# Mutating a minibinder against a Bacillales DUF3889 protein

The target is a DUF3889 domain-containing protein from Bacillales.

Target sequence: MKKAIVILSTVFFLVFSSQAHAEQSDYKKFGRIATAVIKEDYPGQPVKDYQYQGRQKLAENKVSDAFEFTVQENNAEKKVVVIVVHDLDNEKVLNISVKE

Starting binder: QRRRRITRRQRRRVLRKARRRLSRAEARKFRRNLNSFFDLDEGADDEADDDEDLDAADAPAGDITEEVFEVIFDLMFELHLELRRAA

Backbone model:
Amino acid sequence: MKKAIVILSTVFFLVFSSQAHAEQSDYKKFGRIATAVIKEDYPGQPVKDYQYQGRQKLAENKVSDAFEFTVQENNAEKKVVVIVVHDLDNEKVLNISVKE
Amino acid sequence: QRRRRITRRQRRRVLRKARRRLSRAEARKFRRNLNSFFDLDEGADDEADDDEDLDAADAPAGDITEEVFEVIFDLMFELHLELRRAA
């Protein structure tokens, strides 16, 4: 077994383990933020459907995720898109916008 | 986030978990979103039975609760961890 390959694999695994935790935060955090926006903007209104609409790269380490929700409002279905802009390095939300 | 490739086996496994934790209609919504996050790897054919079961006609699910969203996000994360380990 080549020692350089083993050492590189071990270091790579440790880095991935740290990044895996950060990526767990990524998936759950921004999805939860988008649902929280809908819950607060449409209190007591049922959510009938959910669709991820994709990610756009805005800058080197800044992306936007678009989450579409179909909410029931006054006996009508309304589509609302929550766009969450976040930093890939520190995973902080930089901007949230809602598009009706 | 770059779309990652998943194998037919990985997809079948996570859809089976979705079936156990979600209603059929909710699991179809999960599958639709799964397809938006991941591309299927080479060897993708429709020999898998799990997708046929989800495609059976039924009424749409009711409201999507916070609990349902948490399950959806948990399953997405679990699959992502499997992809990193398999790489």
């Amino acid at each position: 077994m080549k020692k350089a390959i083993v050492i590189l694999s071990t270091v790579f695994f440790l880095v991935f383990s740290s990044q895996a935790h950060a990526e767990q935060s990524d998936y759950k955090k921004f999805g939860r933020i988008a649902t929280a926006v809908i819950k607060e903007d449409y209190p007591g209104q049922p959510v009938k459907d959910y669709q991820y609409q994709g990610r756009q790269k805005l800058a080197e380490n800044k992306v936007s995720d678009a989450f579409e929700f179909t909410v029931q409002e006054n006996n009508a279905e309304k589509k609302v898109v929550v766009i969450v802009v976040h930093d890939l390095d520190n995973e902080k939300v930089l901007n949230i916008s809602v598009k009706e | 986030q770059r779309r990652r490739r998943i194998t037919r086996r990985q997809r079948r496994r996570v859809l089976r978990k979705a079936r156990r934790r979600l209603s059929r209609a909710e699991a179809r919504k999960f599958r639709r979103n799964l397809n938006s996050f991941f591309d299927l790897d080479e060897g993708a054919d429709d020999e898998a039975d799990d997708d046929e079961d989800l495609d059976a006609a039924d009424a749409p699910a009711g409201d999507i609760t916070e609990e349902v969203f948490e399950v959806i996000f948990d399953l997405m994360f679990e699959l992502h961890l499997e992809l990193r380990r398999a790489a």

All structures and effects on binding described here come from computation, not from experiment.

## Step 1: I64R/F73H

Binder I64, in a loop, makes a backbone-to-backbone hydrogen bond with target V47 and rests against V47, K48 and D49. Binder F73, on helix 4, lies over target K28 and G31.

Predicted affinity is lower, so the starting design remains the parent, the best design so far and the base for the next mutations. The variant cannot be placed reliably on the target. Both mutations make a hydrophobic contact residue more polar, which may be the cost, but their effects can't be separated.

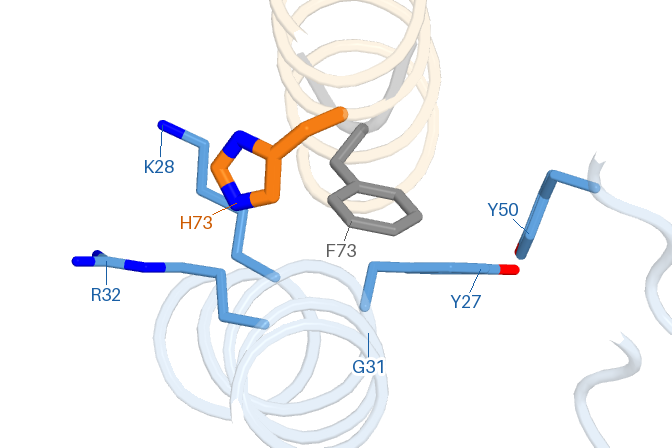
F73H laid onto the parent's pose near target K28, G31 and Y50, with the old side chain gray, the new one orange and target residues blue. Each close-up shows one of several predicted models, with close polar atoms joined by dashes; the discussion ignores those that don't recur across predictions.

## Step 2: N33Q

On binder helix 2, N33 hydrogen-bonds to the backbone of target strand residues Y50 and Y52 and sits against Y50.

The mutation is a predicted loss and leaves the binding mode uncertain. Glutamine keeps the amide but adds a methylene. Backbone partners have little freedom to move, so the longer side chain probably overshoots them.

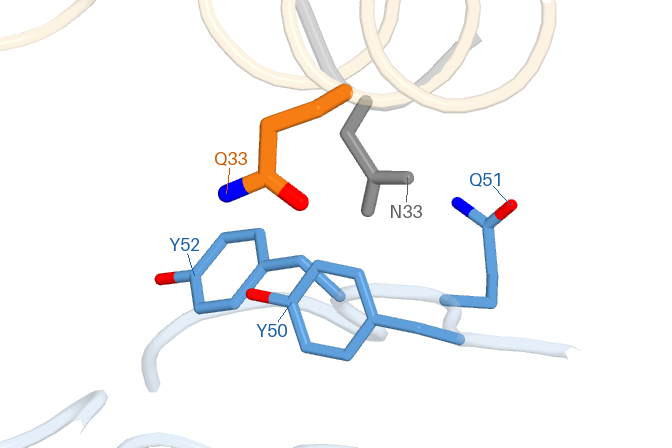
N33Q superimposed on the parent's pose, with target Y50, Q51 and Y52.

## Step 3: Q1F/E70Y

The binder's N-terminal Q1 only grazes target R55, while E70 on helix 4 leans on target R32 and forms a salt bridge with it.

This variant is inferior by the score, with no dependable structure to inspect. Tyrosine cannot supply the negative charge that pairs with the arginine, which is a plausible cause, although Q1F may contribute.

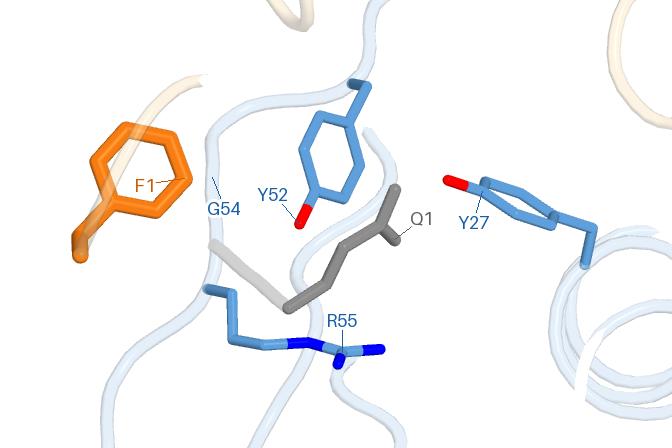
Q1F overlaid on the parent's pose, with target Y27, Y52 and R55.

## Step 4: N33G/F37Q

Both positions are on binder helix 2. N33 bonds to the backbone of target Y50 and Y52, and F37 nestles against target Y27 and Y52.

Together the mutations are predicted to destabilize the complex, and no clear pose emerges. Glycine has no side chain for those bonds and tends to weaken helices, while glutamine gives up an aromatic ring. This pair alone cannot tell us which matters.

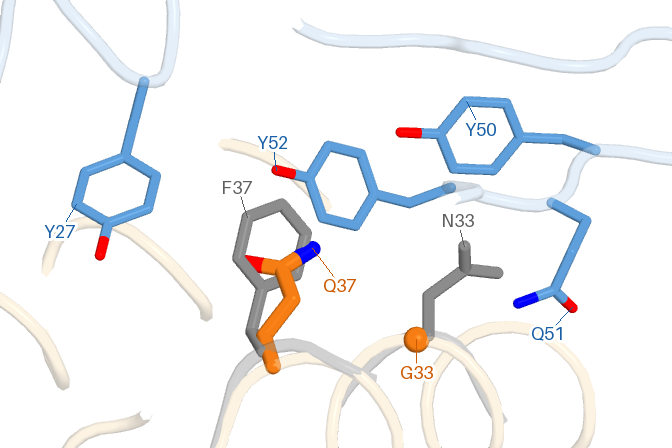
N33G and F37Q placed on the parent's pose beside target Y27, Y50 and Y52.

## Step 5: I64K

Here binder I64, the loop residue lying along target V47, K48 and D49, changes alone.

The modelled interface deteriorates, and the binder's placement becomes doubtful. Lysine could in principle keep the backbone hydrogen bond, so the side chain is the likely problem. As with arginine in step 1, a flexible positive group beside target K48 seems a poor substitute for a branched hydrophobe.

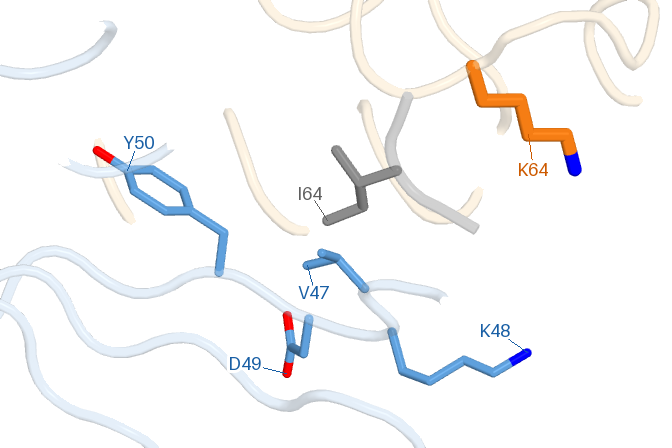
I64K mapped onto the parent's pose, with target V47, K48 and D49.

## Step 6: K29H/F73I

Binder K29, on helix 2, forms a salt bridge with target D49 and a hydrogen bond to the backbone of target K48. Binder F73 covers K28 and G31 on the target helix.

The result is a predicted loss, without a trustworthy pose. Glycine leaves a shallow spot on a helix that a ring may cover better than isoleucine can, but the mostly neutral histidine at 29 could also be responsible.

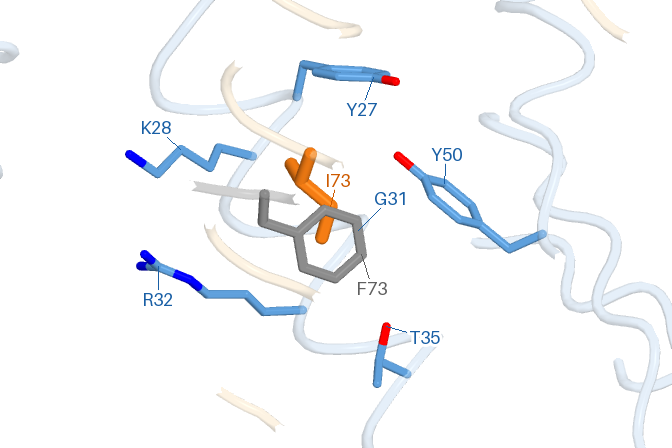
F73I among target K28, G31, R32 and Y50.

## Step 7: N33L/D74Q

Binder N33 engages the backbone of target Y50 and Y52, and D74 on helix 4 pairs its charge with target K28.

Predicted affinity is lower, and the new contacts are too uncertain to read. Leucine is close to asparagine in shape but its side chain cannot hydrogen-bond, and glutamine cannot make a salt bridge. Either change could account for the result.

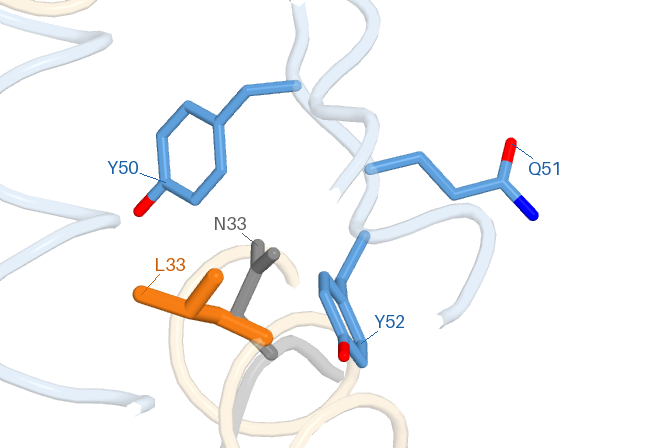
N33L beside target Y50, Q51 and Y52.

## Step 8: Q1S/F69L

Binder Q1 brushes target R55. Binder F69, on helix 4, sits against target T35, V47, Y50 and the target's own F69.

The modelled interface improves, and this variant becomes the parent. S1 has no lasting contact, while L69 fits against target T35 and Y50. The smaller hydrophobe may let helix 4 settle more comfortably, though neither mutation is tested alone.

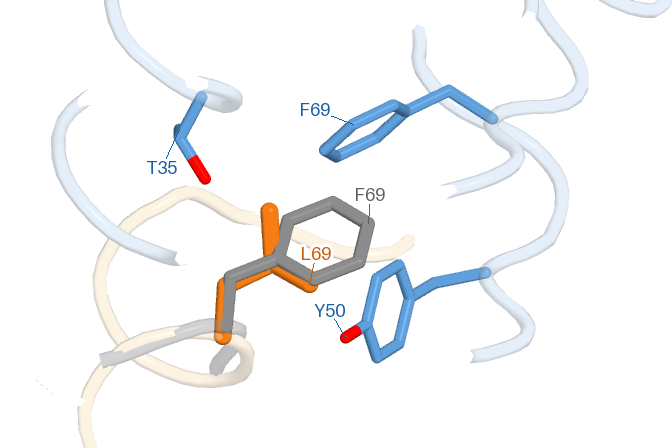
F69L with target T35, Y50 and F69, the old binder laid onto the new pose.

## Step 9: H80Y

In the new parent, H80 on helix 4 hydrogen-bonds to the backbone and side chain of target Q24 and touches Q24 and Y27.

The variant is inferior by the score and is dropped. The pose shifts, leaving Y80 just skimming target R55. Binder I72 picks up target Y50, among other new contacts, but binder R32 loses its bond to target Q51 and F73 comes off target K28 and R32. The rearrangement apparently costs more than it returns.

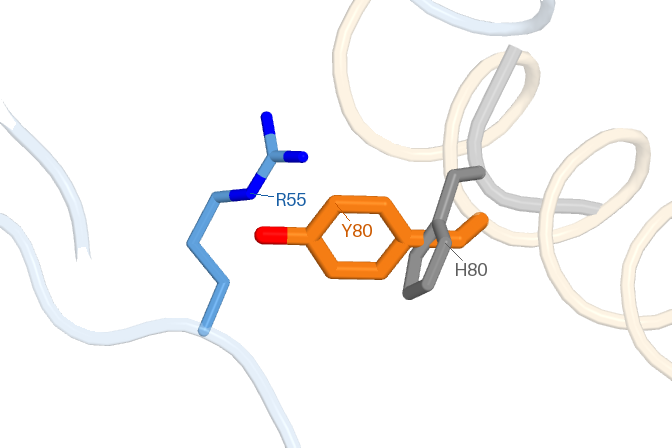
H80Y near target R55, with the old binder superimposed on the new pose.

## Step 10: K29N

In this parent, K29 on helix 2 meets the target through a salt bridge with D49.

Asparagine is predicted to stabilize the complex and is carried forward. N29 hydrogen-bonds to target D49 and to the backbone of Y50. Elsewhere, binder I72 gains contact with target Y50, and binder R84 with target Q24. A short amide seems to match this strand better than a long, mobile lysine, even without the charge pair.

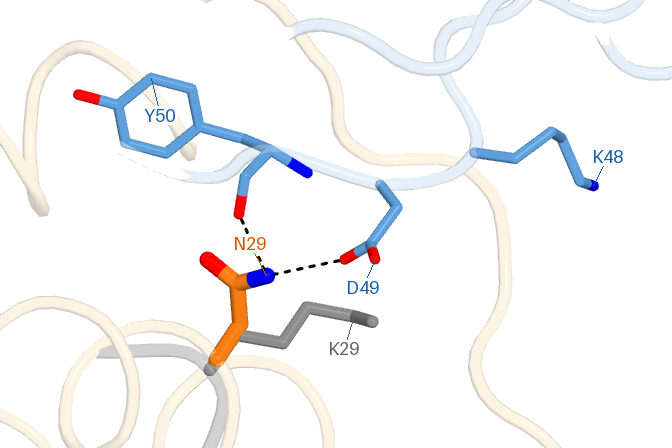
K29N alongside target K48, D49 and Y50.

## Step 11: H80Y

The mutation from step 9 is now made in the N29 parent, where H80 makes only glancing contact with target E23, Q24 and Y27.

Predicted affinity is essentially unchanged, so histidine stays. Y80 bonds to the backbone of target Q24 and lies along Q24, S25 and D26, while binder I72 loses target Y50. These changes may cancel. Notice that the same mutation can fare differently in different parents.

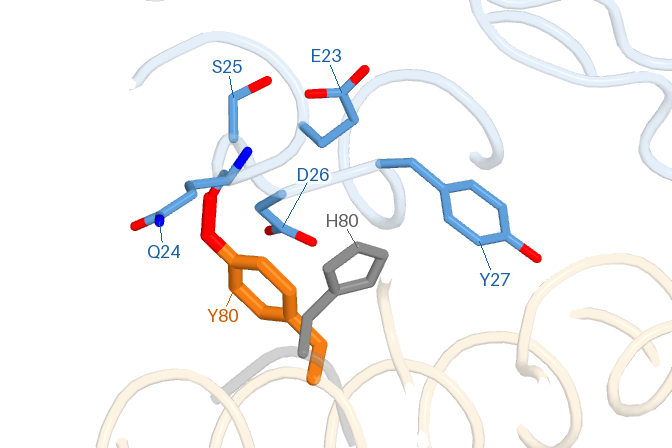
H80Y with the target stretch from E23 to Y27.

## Step 12: E66W/D74W

These acids on binder helix 4 both form salt bridges, E66 with target K39 and D74 with target K28.

The predicted loss is large. W66 spreads over target T35, I38, K39 and V47, and W74 rests on K28, but the salt bridges vanish, as does the bond from binder S36 to target Q51. Added bulk seems unable to replace charge pairing along this basic helix, although each tryptophan's share is unknown.

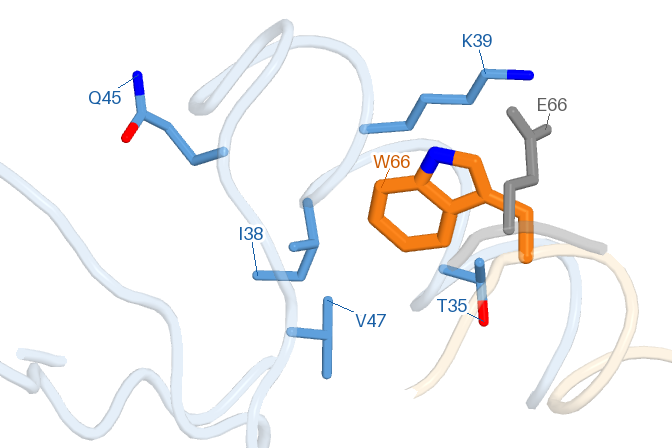
E66W against target T35, I38, K39 and V47.

## Step 13: S1K/N33F

Binder S1 has no regular partner on the target. Binder N33 bonds to the backbone of target Y50 and Y52 and presses against Y50 and Q51.

Predicted affinity is far lower, and no convincing pose is found. N33F is the likelier cause, since a bulky ring cannot make those bonds and every replacement so far has given up asparagine's particular reach or polarity. An effect of S1K is not excluded.

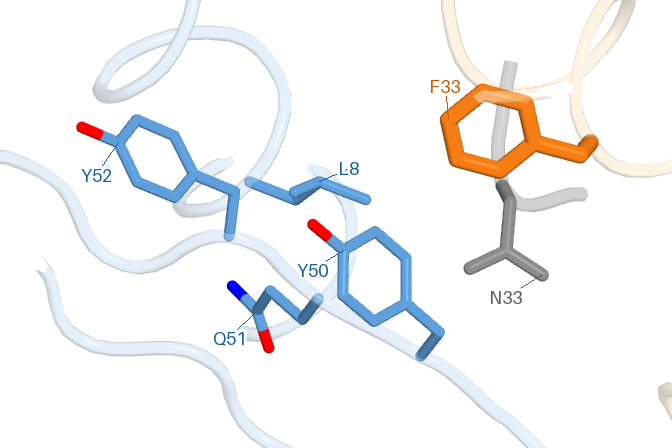
N33F with target L8, Y50, Q51 and Y52.

## Step 14: F37Q/L81E

On binder helix 2, F37 contacts target Y27 and Y52. L81, on helix 4, makes no consistent contact.

The pair gives a predicted gain and enters the parent. Q37 still rests on target Y52, and E81 hydrogen-bonds to target H21. Binder H80 now sits against target Q24, while R84 moves from Q24 to H21. The new contacts around H21 may help, but neither mutation can take sole credit. Since F37Q is tolerated here, N33G looks the more probable culprit in step 4.

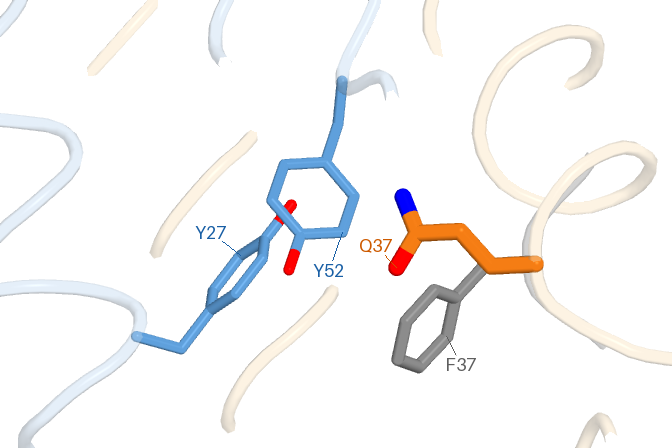
F37Q beside target Y27 and Y52, with the old binder overlaid on the new pose.

## Step 15: D39E

Binder D39 lies in the loop after helix 2 and has no stable contact with the target.

The variant is level with the parent by the score and is not kept. E39 doesn't engage the target either, so lengthening the side chain while keeping its charge probably changes little.

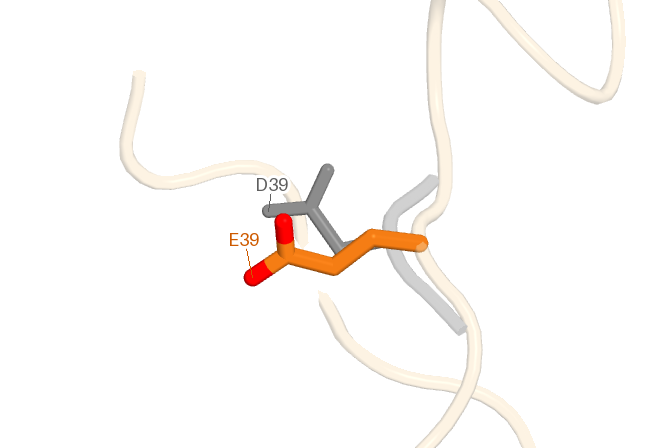
D39E with the old binder laid onto the new pose and no target residue close enough to draw.

## Step 16: R32Y/R84M

Binder R32, on helix 2, makes a salt bridge with target D49 and hydrogen-bonds to Q51 and the Y50 backbone. Binder R84, on helix 4, touches and hydrogen-bonds to target H21.

The modelled interface deteriorates sharply. Y32 finds no steady partner, and M84 lies against target Q24. Binder N29 also loses its bonds to target D49 and Y50, though N33 gains one to D49. Disruption of the polar network along the strand is the likely explanation, with R84M's part unresolved.

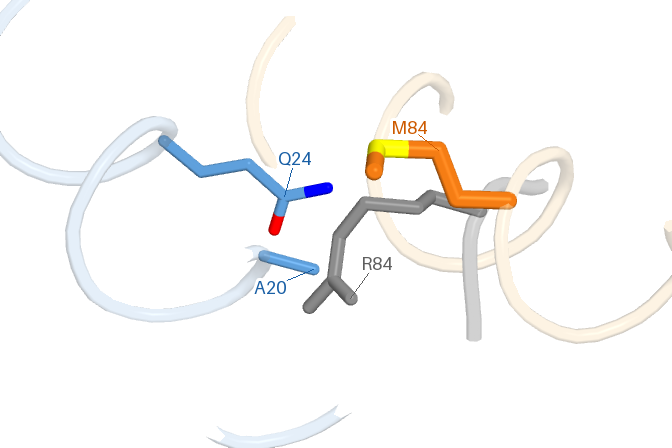
R84M near target A20 and Q24, with the old binder placed on the new pose.

## Step 17: F38Y

Binder F38 sits in the loop just past helix 2, without a persistent target contact.

Predicted affinity is higher, and Y38 joins the parent. The tyrosine makes no persistent contact either. Elsewhere, binder R4 comes to rest on target Q24, and binder M76 leaves target Y27. The contacts don't explain why the added hydroxyl helps.

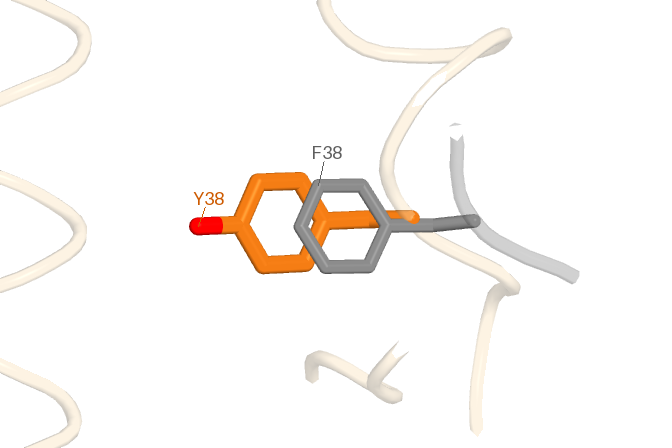
F38Y, with no target residue near enough to be shown.

## Step 18: R4F/F77Y

R4, in the binder's N-terminal loop, leans on target Q24, and F77 on helix 4 lies against target K28.

There is no appreciable predicted gain or loss, and the parent is retained. F4 touches target E23 and Q24, and Y77 touches target D26 and K28. Both keep their old partner, and the extra contact with acidic residues apparently adds little.

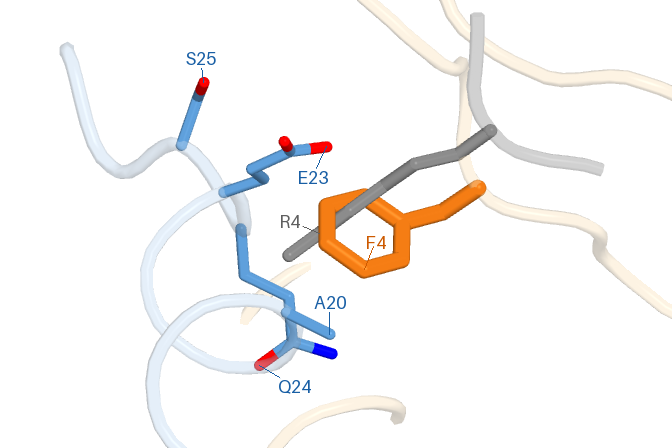
R4F with target A20, E23, Q24 and S25.

## Step 19: E70I

Binder E70, on helix 4, both lies against target R32 and forms a salt bridge with it.

Isoleucine is predicted to destabilize the complex, so glutamate stays. I70 keeps the packing on target R32, and binder E66 gains contact with target T35, but the charge pair is gone. This suggests that the charge itself matters, which also fits E70Y in step 3.

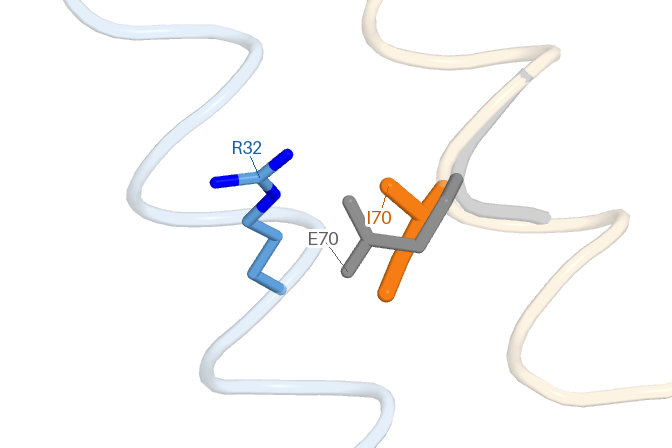
E70I next to target R32.

## The best design and what this target wants

The best design is the variant from step 17, carrying Q1S/K29N/F37Q/F38Y/F69L/L81E. It is far superior to the start by the score, and its interface is predicted with confidence.

Final binder: SRRRRITRRQRRRVLRKARRRLSRAEARNFRRNLNSQYDLDEGADDEADDDEDLDAADAPAGDITEEVLEVIFDLMFELHEELRRAA

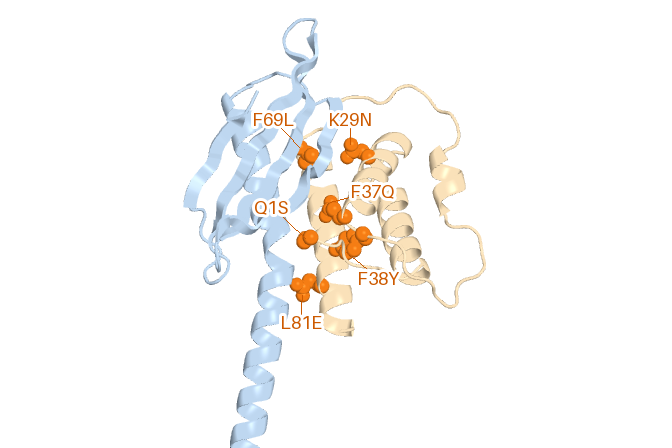
The whole final complex, with the target pale blue, the binder pale orange and side chains that differ from the start as orange spheres.

Along the target strand from D49 to Y52, the predictions favor polar side chains of the proper length on binder helix 2. That means asparagine at 29 and 33 and arginine at 32, all bonding to the target backbone, with S36 bonding to target Q51. Glutamine serves at 37, against target Y27 and Y52. In the loop before helix 4, isoleucine is preferred to a basic residue at 64, next to the salt bridge between binder D63 and target K48.

On binder helix 4, the predictions favor hydrophobic contacts bordered by acids. L69, I72 and F73 gather around target Y50, with L69 also reaching target T35 and F73 covering target G31, while F77 rests on target K28. Binder E66, E70 and D74 pair with target K39, R32 and K28, respectively. Of these acids, only E70 is tested alone. S1, Y38 and E81 are retained, but have no steady contact in the final model.

The predictions argue against replacing binder N33, putting a positive charge at 64, or trading the helix 4 acids for hydrophobes. Replacing binder R32 or F73 also looks unfavorable, though that evidence comes only from paired mutations. Overall, they favor matched hydrogen bonds and complementary charge over added aromatic bulk.